Scientist: How does this 94-residue minibinder sit on its target, an HPt domain-containing protein from Algoriphagus?

Target: MTNNYPELHQRIAEMSEGDDDFKMELTMAIYNGLQELLQKYQEGHQEQDQVKIQQIRHKVKPTIAMFEFDDLAESLASGKEILESVGFGDQFTSHAEQFLNLVRKAITEVEYLTK

Starting binder: KRKRRRRGREEEEDDDDDDDDDDDDDLYEILLFFYFFLDMILEILERFYLREKKRDGGDGGDPKLSLKRFLKLLRRMLEMYLKKAAQAFRELAE

Co-folded model of the target and the binder:
Amino acid sequence: MTNNYPELHQRIAEMSEGDDDFKMELTMAIYNGLQELLQKYQEGHQEQDQVKIQQIRHKVKPTIAMFEFDDLAESLASGKEILESVGFGDQFTSHAEQFLNLVRKAITEVEYLTK
Amino acid sequence: KRKRRRRGREEEEDDDDDDDDDDDDDLYEILLFFYFFLDMILEILERFYLREKKRDGGDGGDPKLSLKRFLKLLRRMLEMYLKKAAQAFRELAE
């Protein structure tokens, strides 16, 4: 049991309004969105592809906002500022390592809710 | 909204330019947010529809119940969508 996102289960349950099948599909959509975020952000960093980073940042923002992954939101904003100011380099690499760890923790919490 | 003013030395153009890149960037960010919000909603609804279609395609589905569940969840998701939209446009107007 984790406490990183203590209201996450309740928010999913409220949105699904007692429909267990929709609850599962919503949970899986969050999981899949976070998995794509992990993959595309890492690929964009490795390839030094600013467009790929920008695209996945835009795509994931509604999920992050709707389910209040506030730590991810703050880290994404920091990464955007780093890329816009100094680009790829040691500062962005340090950010990306910390960000991807946060994403993995979020994935673990969402995966736990699929059980 | 920011007002832009530029003055030349012997210029007579007193009415202002319409270079509004900052406002366009904010609007563009909002449009992208809601484009991907809608995209996420449609993915969830599609997965739910396919699950209900599999149930209805068997012999245990109730089409009226499936439609009622779908519309209820669509309404809930649209409520969240519209709440965020109203907040975003209110903040942009200020």
């Amino acid at each position: 049991m984790t406490n990183n996102y203590p209201e996450l289960h309740q928010r999913i349950a409220e949105m699904s309004e007692g429909d267990d099948d929709f609850k599962m599909e919503l949970t899986m959509a969050i999981y899949n969105g976070l998995q794509e975020l992990l993959q595309k952000y890492q690929e964009g960093h490795q390839e030094q592809d600013q467009v790929k980073i920008q695209q996945i940042r835009h795509k994931v923002k509604p999920t992050i906002a709707m389910f209040e992954f506030d730590d991810l939101a703050e880290s994404l904003a920091s990464g955007k500022e780093i890329l816009e100011s100094v680009g790829f380099g040691d500062q962005f690499t340090s950010h990306a390592e910390q960000f991807l760890n946060l994403v993995r923790k979020a994935i673990t919490e969402v995966e736990y809710l699929t059980k | 909204k920011r007002k832009r003013r530029r003055r030349g030395r012997e210029e007579e153009e007193d009415d202002d330019d319409d270079d509004d890149d900052d406002d366009d960037d904010d609007l563009y960010e909002i449009l992208l947010f809601f484009y991907f919000f809608l995209d996420m909603i449609l993915e969830i609804l599609e997965r739910f529809y396919l699950r209900e279609k599999k149930r209805d395609g068997g012999d245990g589905g109730d089409p009226k119940l499936s439609l009622k569940r779908f519309l209820k969840l669509l309404r809930r998701m649209l409520e969240m969508y519209l709440k965020k939209a109203a907040q975003a446009f209110r903040e942009l107007a200020e």

Colleague: Structures and outcomes here are all computed predictions, not measurements. The binder's first helix lays Phe33, Phe36 and Phe37 around target Pro62, then runs toward target Phe22 and Glu25. Its second helix offers basic side chains to target Glu17, Asp19 and Asp21.

Scientist: Binder Phe36 touches target His58, Lys59 and Pro62, while binder Arg47 salt-bridges target Glu25. Does Phe36Val/Arg47Tyr gain affinity?

Colleague: No, predicted affinity falls sharply. No reliable pose emerges; losing the ring, the charge or both could be responsible.

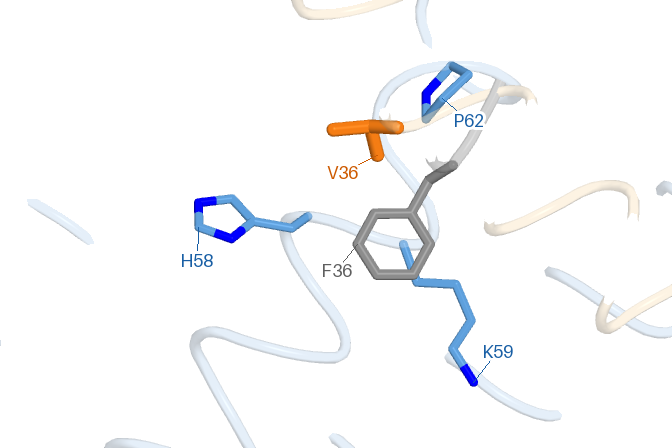
Phe36Val is shown with the old side chain gray, the new one orange, and target His58, Lys59 and Pro62 blue. The close-ups each come from a single predicted structure, whose polar contacts are dashed; some don't hold up in repeat predictions, and the text doesn't count them.

Scientist: At those same positions, tell me plainly whether Phe36Leu/Arg47Phe helps or harms.

Colleague: It harms predicted binding badly, and the placement is again uncertain. Hydrophobicity alone apparently cannot replace the original pair.

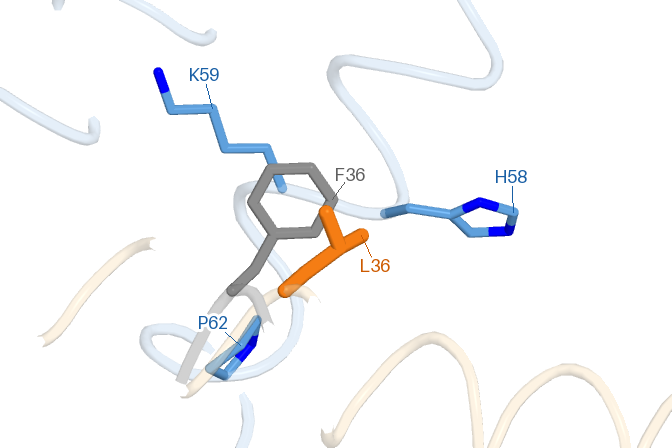
Phe36Leu appears beside target His58, Lys59 and Pro62.

Scientist: In the binder's second helix, Leu73 touches target Phe22, while Leu78 has no lasting target contact. How would you describe the impact of Leu73Gln/Leu78Ala?

Colleague: Strongly positive, the prediction says, so this becomes the running best. Gln73 still meets target Phe22, and Ala78 stays off the interface. Glutamine may suit the polar surroundings, but the contacts don't explain the gain or separate the mutations.

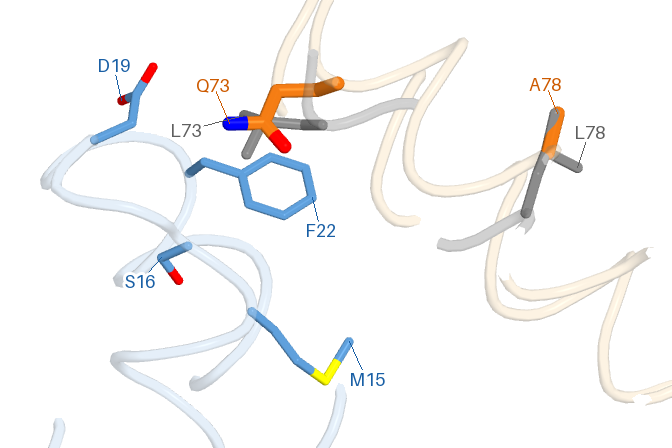
Leu73Gln/Leu78Ala is shown with target Met15, Ser16, Asp19 and Phe22.

Scientist: Binder Phe37 rests on target Pro62 and Met66. Does Phe37Leu/Arg47Phe, which also changes target Glu25's partner, raise affinity?

Colleague: No, modelled affinity drops steeply. Leu37 reaches only target Pro62, and Phe47 just grazes target Glu25. Lost packing and charge pairing may both count.

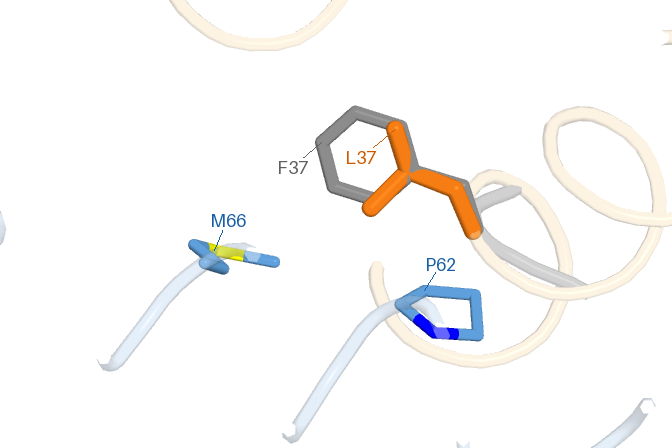
Phe37Leu appears with target Pro62 and Met66.

Scientist: Binder Ile44 contacts target Phe22, Leu26 and Ala29; binder Phe48 covers target Asp19, Asp21 and Phe22. Does Ile44Asn/Phe48Val help or harm?

Colleague: It greatly harms expected binding, leaving no dependable pose. A polar amide and a shorter side chain probably cover target Phe22 poorly.

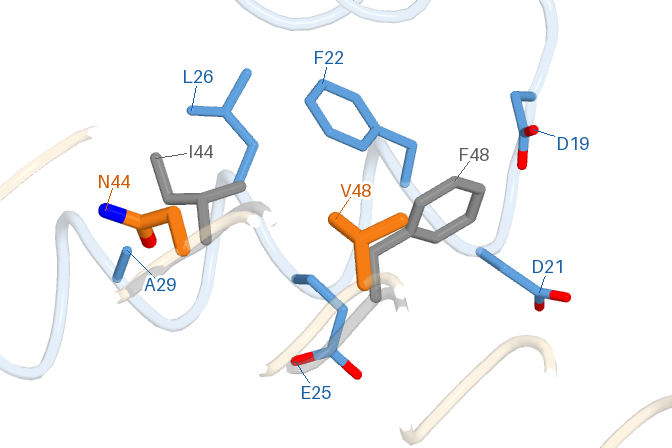
Ile44Asn/Phe48Val is laid onto the earlier pose, near target Asp19, Phe22, Leu26 and Ala29.

Scientist: Binder Glu29 brushes target Lys61. Binder Arg76 salt-bridges target Glu17 and hydrogen-bonds to target Met15's backbone. What is the impact of Glu29Trp/Arg76Ile?

Colleague: Very negative, as computed. The binder shifts, with Trp29 against target Lys61 and Ile76 against target Glu17. That packing probably cannot replace arginine's polar bonds.

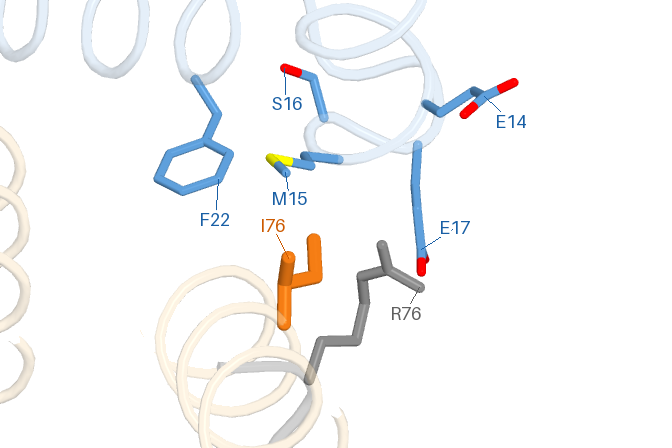
Arg76Ile is shown near target Met15, Ser16 and Glu17.

Scientist: Gln73Asn/Arg76Lys shortens the side chains meeting target Phe22 and Glu17. Is that an affinity gain?

Colleague: No, a large predicted loss, with no trustworthy pose. Amide and charge both survive, so reach or hydrogen-bond geometry may matter.

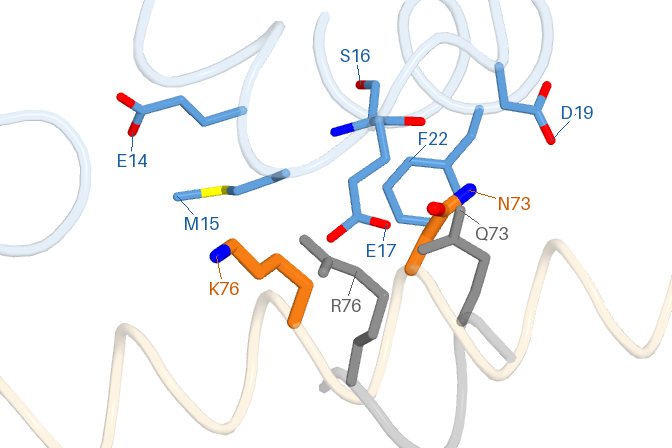
Gln73Asn/Arg76Lys appears with target Met15, Glu17 and Phe22.

Scientist: Glu29Tyr/Phe36Tyr alters the glutamate near target Lys61 and the ring on target His58, Lys59 and Pro62. Plainly, help or harm?

Colleague: Harm, by the prediction. Tyr36 keeps those neighbours, while Tyr29 finds no steady partner. Burying a hydroxyl or removing a charge could cost something, but the contacts don't settle it.

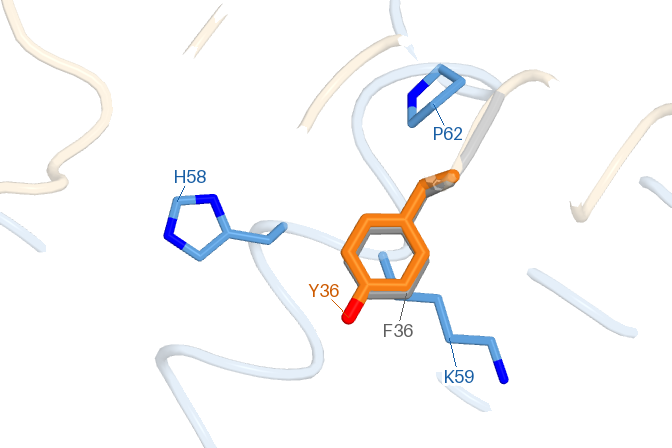
Phe36Tyr is shown against target His58, Lys59 and Pro62.

Scientist: How would you describe Phe48Tyr/Arg76Leu, changing the ring beside target Asp19 and the arginine on target Glu17?

Colleague: Negative for predicted binding. Tyr48 hydrogen-bonds to target Asp19, but Leu76 loses contact, the pose moves, and binder Arg69 loses its bridges to target Asp19 and Asp21. Those losses plausibly outweigh the new bond.

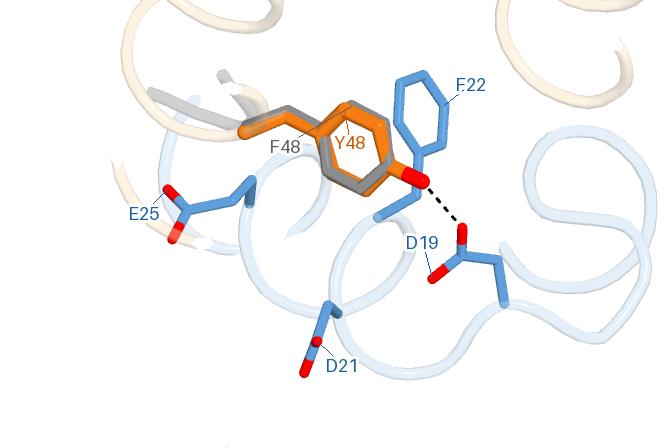
Phe48Tyr appears among target Asp19, Asp21, Phe22 and Glu25.

Scientist: The binder's own Asp21 lies in a loop without steady target contact; its Phe33 touches target Lys61, Pro62 and Ala65. Does Asp21Asn/Phe33Gln improve affinity?

Colleague: No, computed affinity is much lower and the pose unresolved. Losing the ring seems the likelier cause.

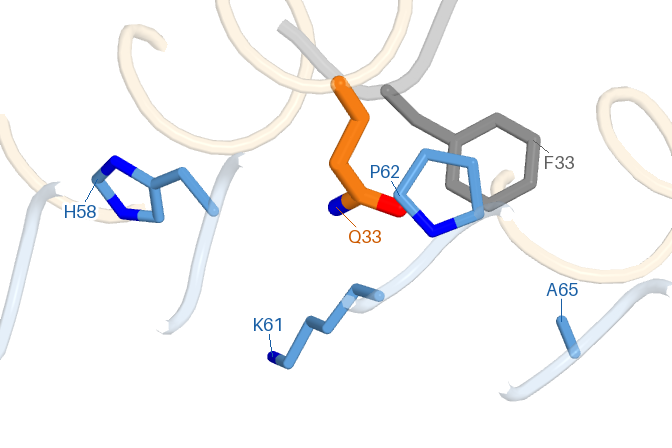
Phe33Gln is shown with target His58, Lys61, Pro62 and Ala65.

Scientist: Does Phe33Glu/Arg47Ile, replacing that ring and the arginine on target Glu25, help or harm?

Colleague: It harms predicted binding severely. In a different pose, Glu33 bonds to target His58 and Lys61, and Ile47 touches target Phe22 and Glu25. These contacts apparently cannot repay the lost ring and original salt bridge.

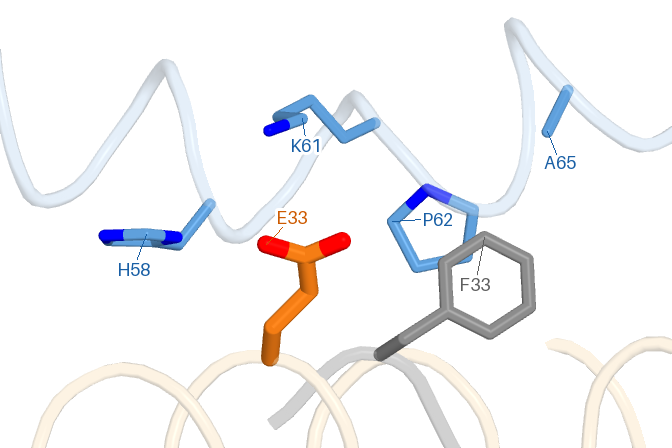
Phe33Glu appears beside target His58, Lys61, Pro62 and Ala65.

Scientist: Binder Arg5, in a loop, has no stable target partner, and Gln73 meets target Phe22. What effect does Arg5His/Gln73Asn have?

Colleague: A strongly negative one is predicted. His5 remains unengaged, while Asn73 touches target Ser16 and Phe22. Both Asn73 designs fare badly, suggesting glutamine fits better, though the contacts don't show why.

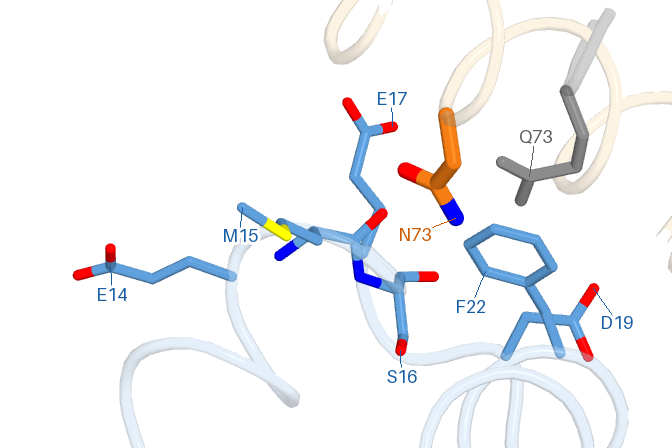
Gln73Asn is shown near target Ser16, Glu17 and Phe22.

Scientist: Binder Met40 lies against target Thr63 and Met66, and Ile44 against target Phe22, Leu26 and Ala29. Is Met40Phe/Ile44Val a gain in affinity?

Colleague: Yes, predicted affinity improves, making this the running best. Phe40 spans target Leu26, Ala29, Ile30, Met66 and Phe67, while Val44 keeps target Phe22 and Leu26. The ring probably fills a hydrophobic groove between helices, with valine perhaps making room, but neither is tested alone.

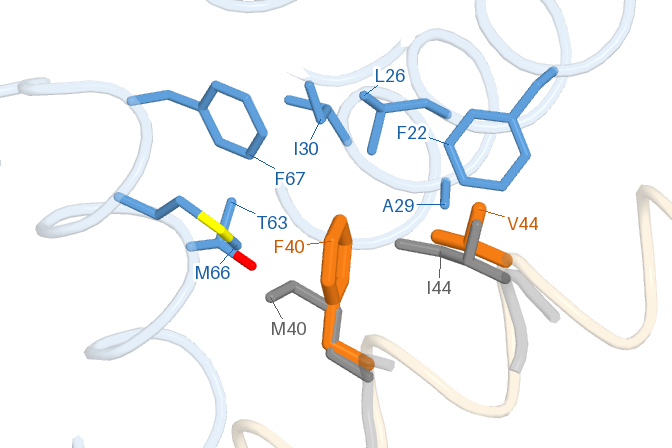
Met40Phe/Ile44Val appears with target Phe22, Leu26, Ala29, Ile30, Met66 and Phe67.

Scientist: Binder Met80 touches target Met15; binder Tyr81 has no consistent target contact. Tell me whether Met80Lys/Tyr81Phe helps or harms.

Colleague: It greatly harms modelled binding. Phe81 stays unengaged and Lys80 still touches target Met15, but binder Arg76 loses its backbone hydrogen bond there. A charge may be unwelcome beside that methionine.

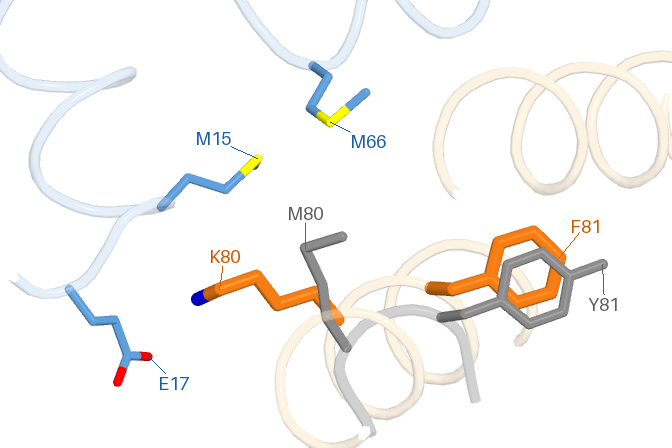
Met80Lys/Tyr81Phe is shown with target Met15, Glu17 and Met66.

Scientist: Binder Ser66, like Tyr81, lacks steady target contact. What is the impact of Ser66Arg/Tyr81Phe?

Colleague: Negative, as predicted. Arg66 finds no partner, and Phe81 reaches target Met66, which binder Phe40 no longer touches. Binder Val44 also loses target Leu26, so the groove may be less well filled.

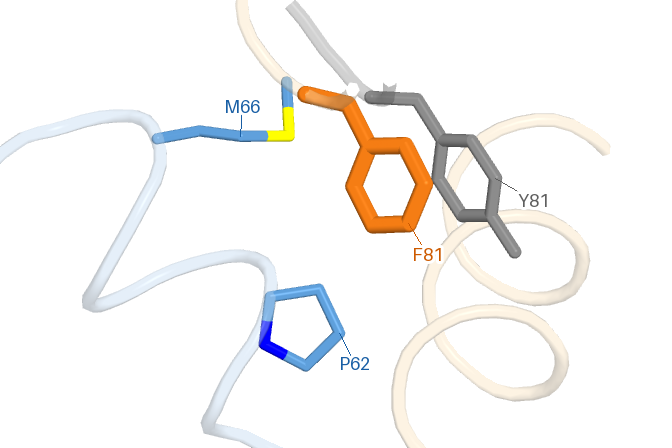
Tyr81Phe appears near target Pro62 and Met66, with the old binder laid onto the new pose.

Scientist: Binder Phe33 covers target Lys61, Pro62 and Ala65, and binder Arg69 pairs with target Asp19 and Asp21. Does Phe33Met/Arg69Asn increase affinity?

Colleague: No, expected affinity falls heavily. The pose shifts, Met33 holds only target Lys61, and Asn69 hydrogen-bonds to target Glu17. Both ends of the interface probably loosen.

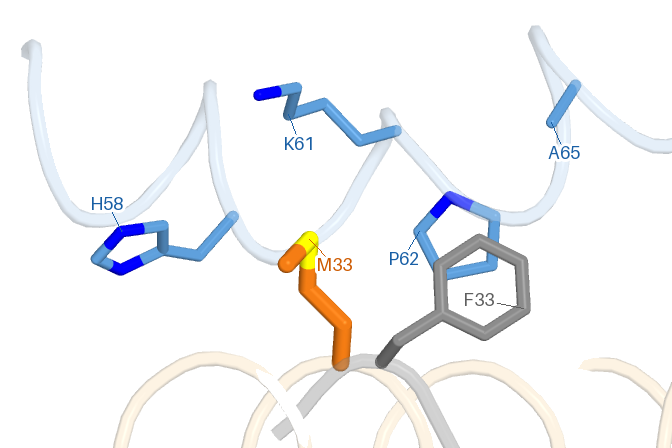
Phe33Met is shown beside target His58, Lys61, Pro62 and Ala65.

Scientist: Which design is best overall?

Colleague: The one carrying Met40Phe/Ile44Val/Leu73Gln/Leu78Ala, predicted to bind far better than the start, with a confidently modelled interface.

Final binder: KRKRRRRGREEEEDDDDDDDDDDDDDLYEILLFFYFFLDFILEVLERFYLREKKRDGGDGGDPKLSLKRFLKQLRRMAEMYLKKAAQAFRELAE

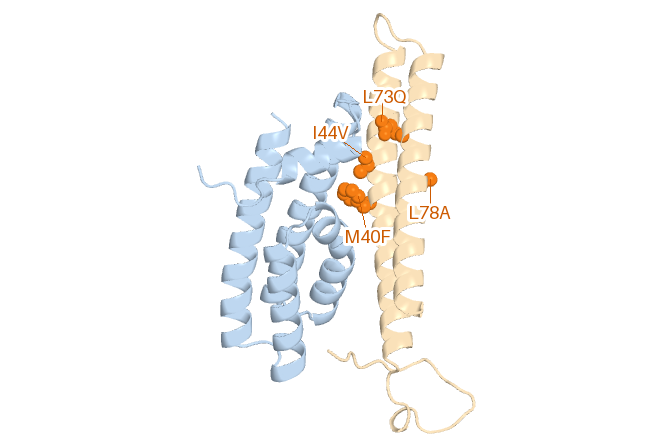
The final complex shows the target pale blue, the binder pale orange, and side chains differing from the start as orange spheres.

Scientist: So what does this target want from a binder?

Colleague: The predictions favor a hydrophobic stripe: phenylalanines at binder positions 33, 36 and 37 around target Pro62, Phe40 with Val44 in the groove, and Phe48 against target Phe22. Alongside, they favor arginines facing acids: binder 47 at target Glu25, 69 at target Asp19 and Asp21, and 76 at target Glu17. Binder Gln73, introduced with Ala78, and Met80 cover target Phe22 and Met15 respectively.

They argue against shrinking those rings or making them polar, replacing those arginines, shortening Gln73, or charging position 80. Since every mutation comes paired, each single-position preference remains an inference.